# Side-chain swaps in a minibinder against a DUF2281 protein

The target was a DUF2281 domain-containing protein from Burkholderiaceae, possibly a single domain of the full protein.

Target sequence: MQADNRDAYLDKINNGTKQDLDSFLTFFLSECPASMVPSKEEVRRWAEALEARGPEFASDAKAYREWCD

Its site combined aromatic residues on helices (F24, F27, F28, W46) with loops carrying Y9, M36 and P38. Charged residues included R6, K12, D22, E31 and E42. The binder was an 89-residue helical miniprotein.

Starting binder: PSLFEKIVAEIRRRGVELSPEVLEEMREEGEEYMEAAKEDGFSERYQKAFFFAINFVVLRNALAAETDEEKRRALEEAIEVVKEVAKAQ

Predicted structure:
């Protein structure tokens, strides 16, 4: 699969380990400067992608969604 | 200088030493994600955000796998450098 589709940057969300997801979330929601904080819409897209991976990732998706609230 | 070169310069300034393997992974994956964000039409600021996010992930994975205390401290300091360089952007 070529990596030039619109969602290629979501590789960590779609294919990452739980450790990858924890680090990814930690950076964007806790450690990055305010100017780099993602939109609620983008984080909601991440949560939806996590839910699509399966029920094993439902708690991870919930954590992402709770940030949006 | 590139974002990666800024990180490496600050790491070296602090006397921190990272393995060539970790450094190359930071560069390769960080640049790949930044370019993907650029191709998807994200702003330059968001492109940078993905670069730093991936460097953060790479370093945390390396830290989780490292058992030597001196090497662990170097990885922790490198994580701080990534956060500080990001804040300077």
């Amino acid at each position: 699969m070529q990596a030039d589709n619109r969602d290629a940057y979501l590789d960590k969300i779609n294919n990452g380990t739980k450790q990858d997801l924890d680090s990814f979330l930690t950076f964007f929601l806790s450690e990055c400067p305010a100017s780099m904080v993602p939109s609620k819409e983008e984080v909601r897209r991440w949560a939806e992608a996590l839910e699509a991976r399966g029920p094993e990732f439902a708690s991870d998706a919930k954590a992402y969604r709770e940030w949006c609230d | 200088p590139s974002l990666f070169e800024k990180i490496v310069a600050e790491i070296r300034r602090r006397g921190v030493e990272l393995s060539p393997e970790v450094l190359e992974e930071m560069r390769e994956e960080g640049e790949e994600y930044m370019e993907a964000a650029k191709e998807d039409g994200f702003s330059e600021r968001y492109q940078k955000a993905f670069f730093f996010a991936i460097n953060f992930v790479v370093l945390r994975n390396a830290l989780a796998a490292e058992t030597d205390e001196e090497k662990r401290r170097a990885l922790e300091e490198a994580i701080e450098v990534v956060k500080e360089v990001a804040k300077a952007q």

All structures and binding outcomes described here came from computation, and none was measured.

## Round 1: Y to Q at position 46

Swapping Y to Q at position 46 made the modelled interaction stronger. On binder helix 3, the tyrosine had rested against target P38. Glutamine instead lay against target M36 and hydrogen-bonded to the backbone of V37, suggesting that an amide suited this loop better than a ring. Q46 was carried forward.

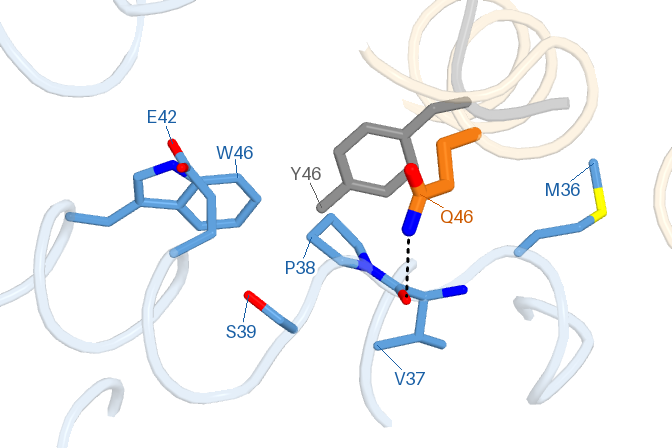
Y to Q at position 46 near target M36, V37 and P38, with the old side chain gray, the new one orange and target residues blue. Here and below, any dashes link polar atoms that lie close in one sampled model; the text goes by what most predictions agree on, which may be fewer bonds.

## Round 2: K to L at position 48, F to W at position 56

With K to L at position 48 and F to W at position 56, the design ranked lower than the running best. Leucine made fuller contact with target M36. Tryptophan kept target S23 and F27, adding a hydrogen bond to the S23 backbone, but traded T26 for E31. Binder D40 also lost its salt bridge to target R6. Neither swap could be blamed alone.

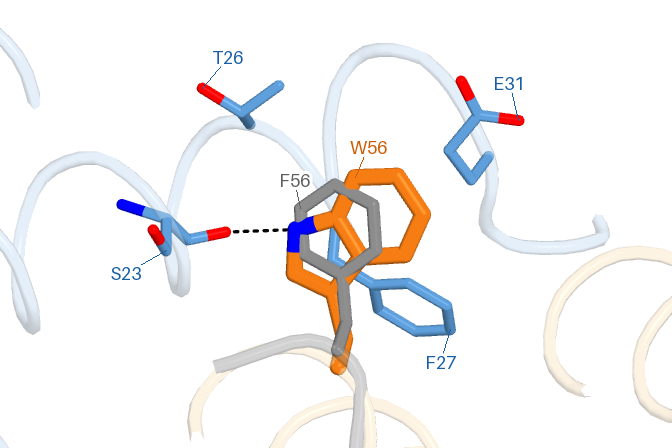
F to W at position 56, with target S23, T26, F27 and E31.

## Round 3: F to L at position 56

Computed binding went down sharply with F to L at position 56. The helix 3 phenylalanine had spanned target S23, T26 and F27, whereas leucine reached only F27. A smaller hydrophobic group probably could not cover this stretch of target helix.

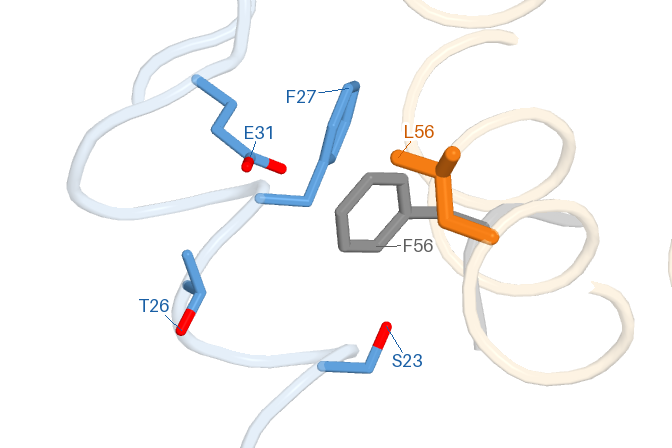
F to L at position 56, facing target S23, T26 and F27.

## Round 4: R to K at position 60

R to K at position 60 left the ranking about the same. The helix 3 arginine had formed a salt bridge with target D22 and a hydrogen bond to S23, while lysine simply leaned on S23. Those polar links apparently added little net benefit. The running best stayed as it was.

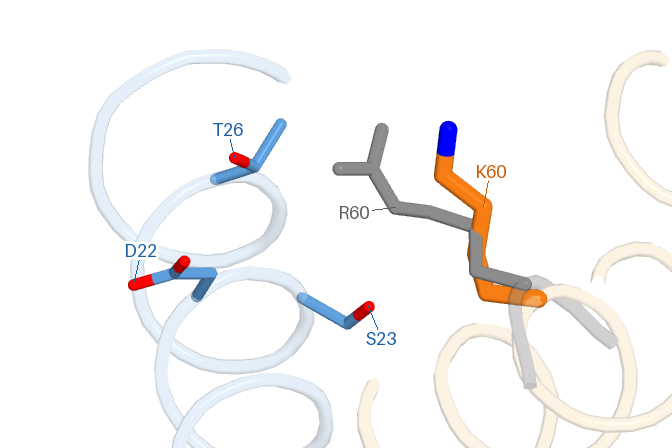
R to K at position 60, beside target D22, S23 and T26.

## Round 5: E to T at position 29, A to T at position 36

The predicted effect of E to T at position 29 with A to T at position 36 was negative. On binder helix 2, position 29 lost its salt bridge to target K12, and position 36 left target A8 and Y9, only grazing R6. Either loss may have mattered, as may threonine's modest tendency to form helices.

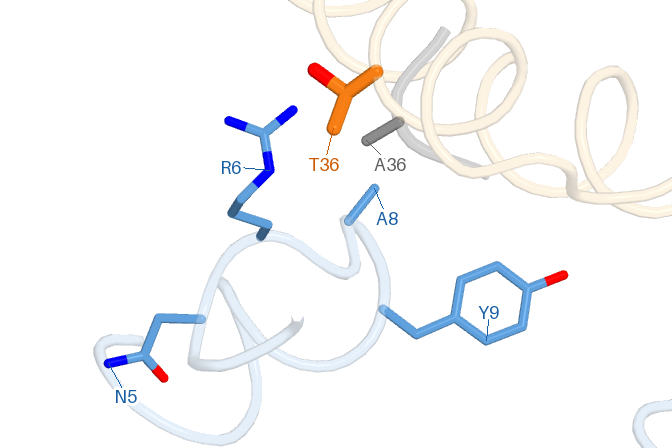
A to T at position 36, near target R6, A8 and Y9.

## Round 6: A to Y at position 37

A to Y at position 37 was predicted to diminish binding. Alanine had only brushed target Y9, while tyrosine lay against A8 and Y9 and hydrogen-bonded to their backbones. However, its helix 2 neighbours E29, A36 and D40 lost contacts with target K12, A8 and Y9, respectively. The large ring may have displaced more than it added.

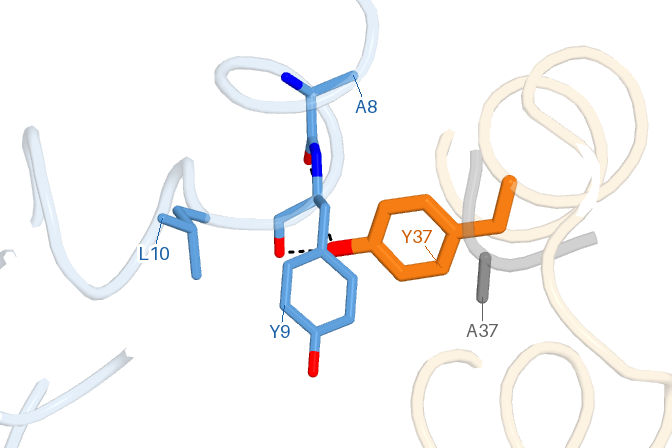
A to Y at position 37, with target A8, Y9 and L10.

## Round 7: K to V at position 87

Computed binding hardly moved with K to V at position 87, and the swap was not kept. The helix 4 lysine had formed a salt bridge with target E31, whereas valine only skimmed E31 and P33. That bridge seemed dispensable.

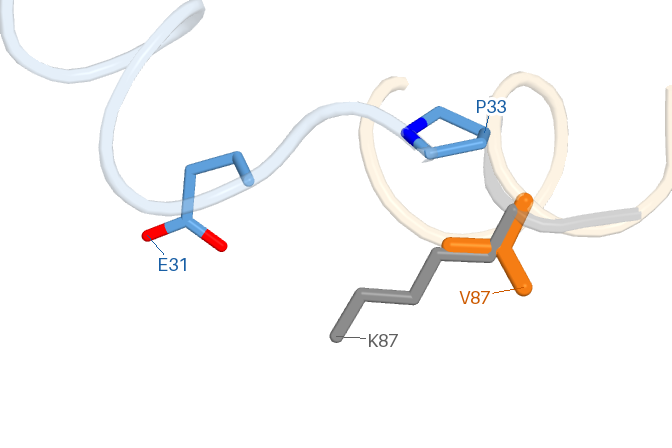
K to V at position 87, near target E31 and P33.

## Round 8: A to F at position 49

After A to F at position 49, the design ranked about level with the running best. The helix 3 alanine had contacted target M36, and phenylalanine also reached F24, F27, F28, C32, P38 and W46. Meanwhile, binder helix 2 lost contacts with target Y9, D11 and K12, which may have cancelled the gain. The swap was set aside.

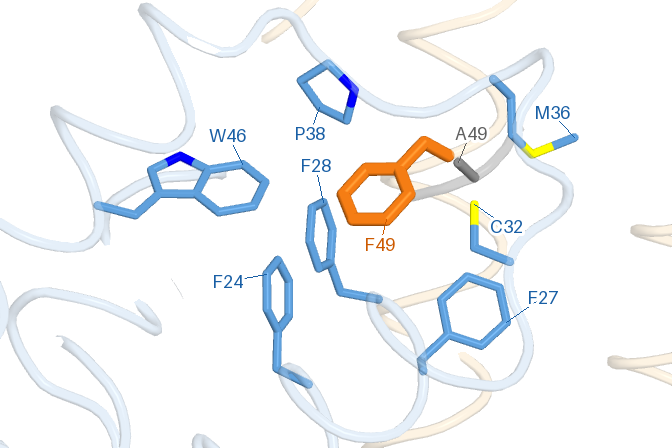
A to F at position 49, among target F24, F27, F28, M36 and W46.

## Round 9: F to Y at positions 42 and 52

The modelled interaction got weaker with F to Y at both positions 42 and 52. In a binder loop, Y42 kept target Y9 but lost E42. On helix 3, Y52 still met target F27 and M36. Neither new hydroxyl found a hydrogen-bond partner on the target, a possible cost, though the swaps were not tested separately.

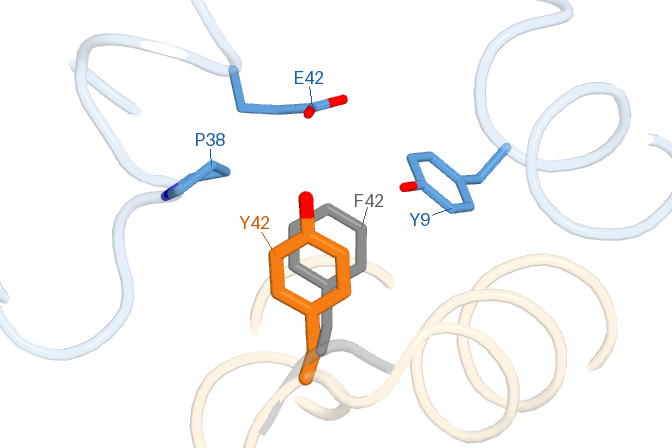
F to Y at position 42, beside target Y9, P38 and E42.

## Round 10: D to A at position 40

D to A at position 40 was predicted to boost binding. The helix 2 alanine gave up aspartate's salt bridge to target R6 but stayed against Y9, and binder Y33 gained a hydrogen bond to the Y9 backbone. Holding a charge beside that ring may have cost more than the bridge returned. A40 joined Q46 in the running best.

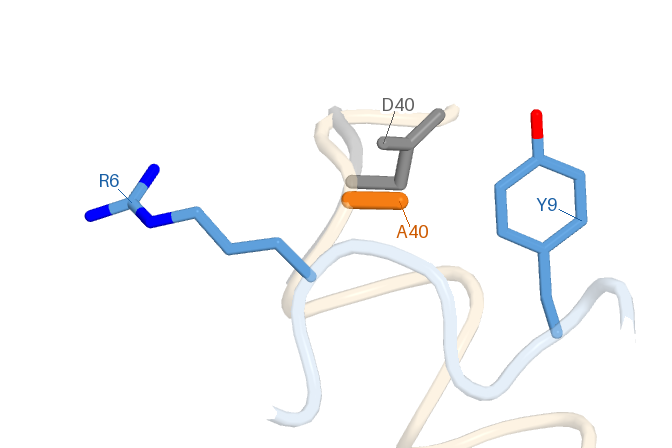
D to A at position 40, with target R6 and Y9.

## Round 11: F to Y at position 50

Computed binding went down with F to Y at position 50. The helix 3 phenylalanine had nestled among target Y9, F24, F28 and W46. Tyrosine gained a hydrogen bond to target E42 but lost W46, and binder Y33 lost its bonds to the backbone of target Y9 and D11. This aromatic cluster appeared to accommodate a hydroxyl poorly.

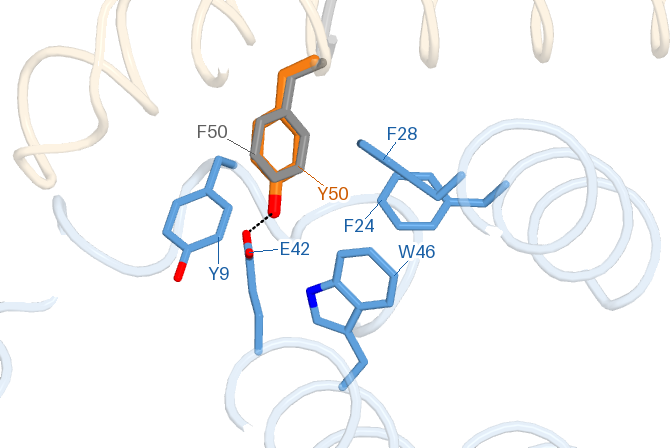
F to Y at position 50, among target Y9, F24, F28, E42 and W46.

## Round 12: F to V at position 50, F to W at position 52

Combining F to V at position 50 with F to W at position 52 ranked far lower. Valine kept target Y9 but no longer reached F24, F28 or W46. Tryptophan kept target F27 and lost M36. Withdrawing a ring from the aromatic cluster was a plausible cause, although its share could not be isolated.

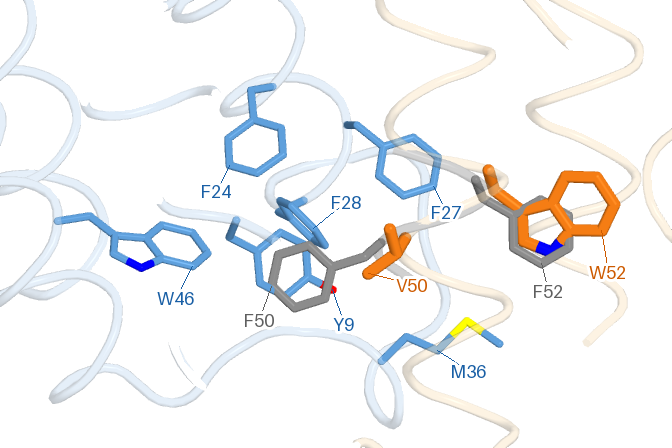
F to V at position 50 and F to W at position 52, with target Y9, F24, F27, F28, M36 and W46.

## Round 13: K to E at position 87

The predicted effect of K to E at position 87 was roughly neutral, and lysine stayed. In this running best, it made only glancing contact with target E31 and P33, while glutamate settled against P33. As in round 7, positive charge here seemed to matter little.

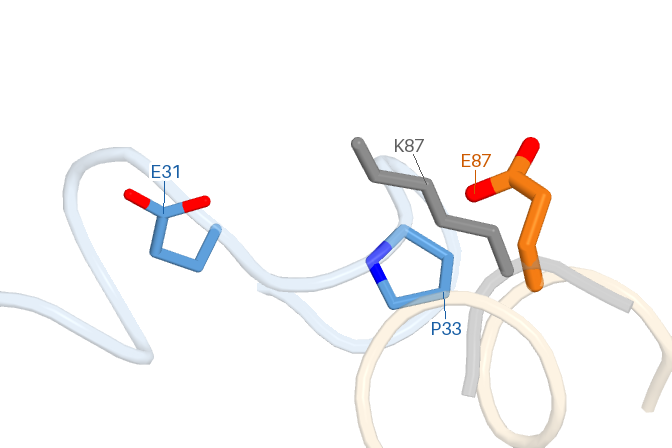
K to E at position 87, beside target E31 and P33.

## Round 14: E to L at position 32, A to W at position 53

E to L at position 32 with A to W at position 53 made the modelled interaction far weaker. The binder could not be placed reliably, leaving no new contacts to interpret. Beforehand, binder E32 had scarcely reached target M1, while A53 sat against target F24, F27 and F28. Crowding by tryptophan was a likely but unproven explanation.

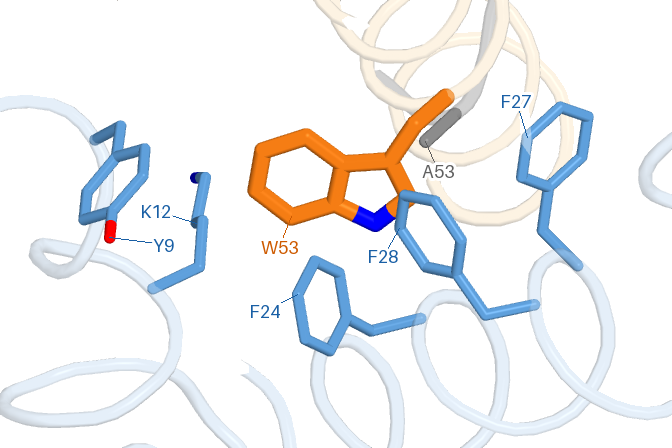
A to W at position 53, with target F24, F27 and F28.

## Round 15: E to Q at position 29, A to E at position 40

The design ranked lower with E to Q at position 29 and A to E at position 40. Neutral glutamine lost the salt bridge to target K12, and glutamate put an acid back beside target Y9. Binder Y33 also lost hydrogen bonds to the target backbone. The swaps echoed rounds 5 and 10, and either could have contributed.

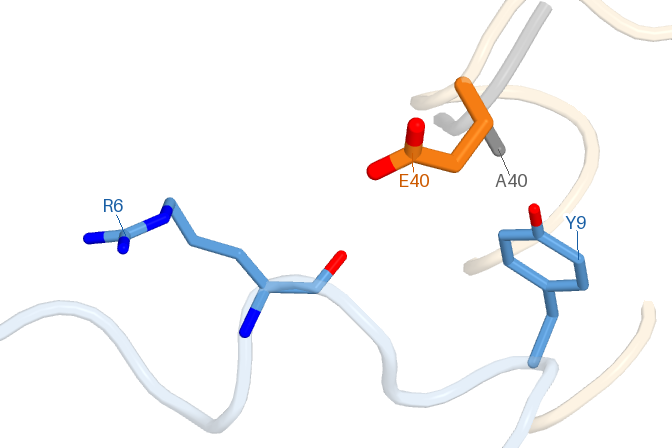
A to E at position 40, near target R6 and Y9.

## Round 16: A to G at position 49, R to K at position 60

Computed binding went up with A to G at position 49 and R to K at position 60. Glycine made only faint contact with target F27, F28, C32 and M36, but binder K48 now met target M36, and binder F50 reached target P38. Lysine replaced arginine's polar links to target D22 and S23 with packing against S23 and a backbone hydrogen bond to Q19.

Lysine alone had been neutral in round 4, hinting that glycine let helix 3 settle closer, though glycine was never tested alone. Both swaps were carried forward.

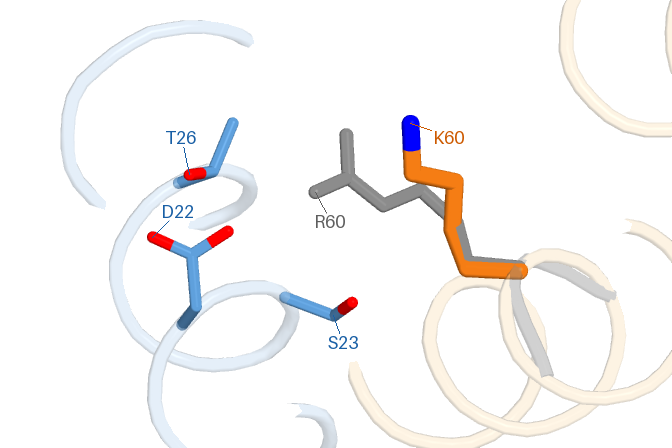
R to K at position 60, with target D22, S23 and T26.

## Round 17: G to W at position 49, V to H at position 57

G to W at position 49 with V to H at position 57 had a strongly negative predicted effect. No dependable model of the complex emerged. Valine had fitted against target D20, S23 and F24, where a larger, polar histidine may have sat badly. Tryptophan may also have overfilled the space by target M36, although phenylalanine had been tolerated there. Neither swap was kept.

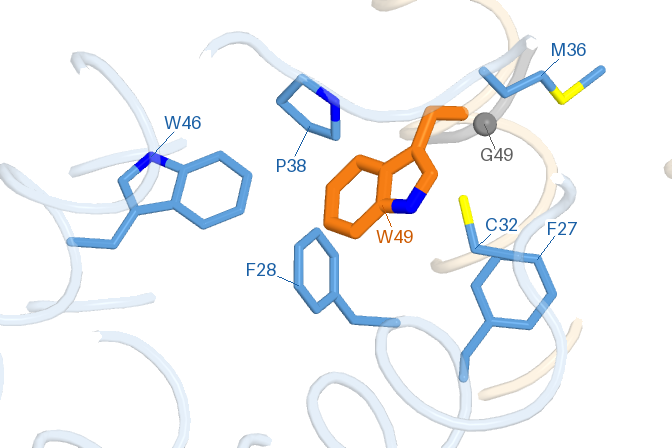
G to W at position 49, near target F27, F28, C32 and M36.

## The final design

The best design overall came from round 16 and ranked far higher than the start. It carried Y to Q at position 46, D to A at position 40, A to G at position 49 and R to K at position 60.

Final binder: PSLFEKIVAEIRRRGVELSPEVLEEMREEGEEYMEAAKEAGFSERQQKGFFFAINFVVLKNALAAETDEEKRRALEEAIEVVKEVAKAQ

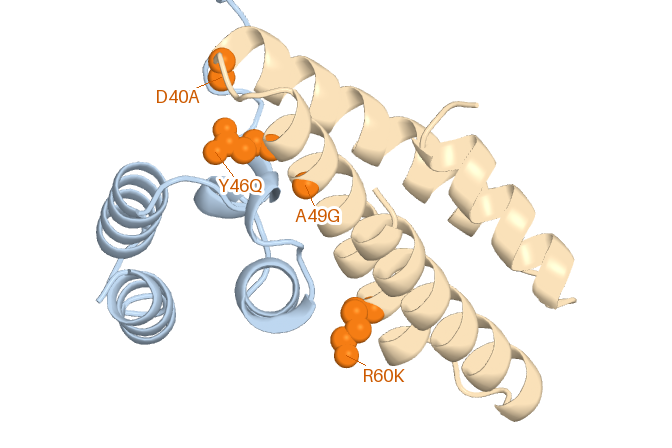
The final complex, with the target pale blue, the binder pale orange and side chains that differ from the start as orange spheres.

## What this target wants from a binder

The predictions favored a hydrophobic face on binder helix 3, with phenylalanine at 50 in the target's aromatic cluster and at 56 across target S23, T26 and F27. Binder F52, A53 and V57 completed that face, though they were changed only in pairs. Around it, the predictions favored glutamine at 46, alanine at 40, and glycine at 49 together with lysine at 60. An acid at 29, opposite target K12, probably helped, while position 87 was permissive.

The predictions disfavored tyrosine at 37 or 50 and leucine at 56. Paired swaps also cautioned against a small residue at 50, tryptophan at 53, and hydroxyls on the rings at 42 and 52. Extra contacts brought no predicted gain when they came at the expense of helix 2's hold on the target segment from A8 to K12.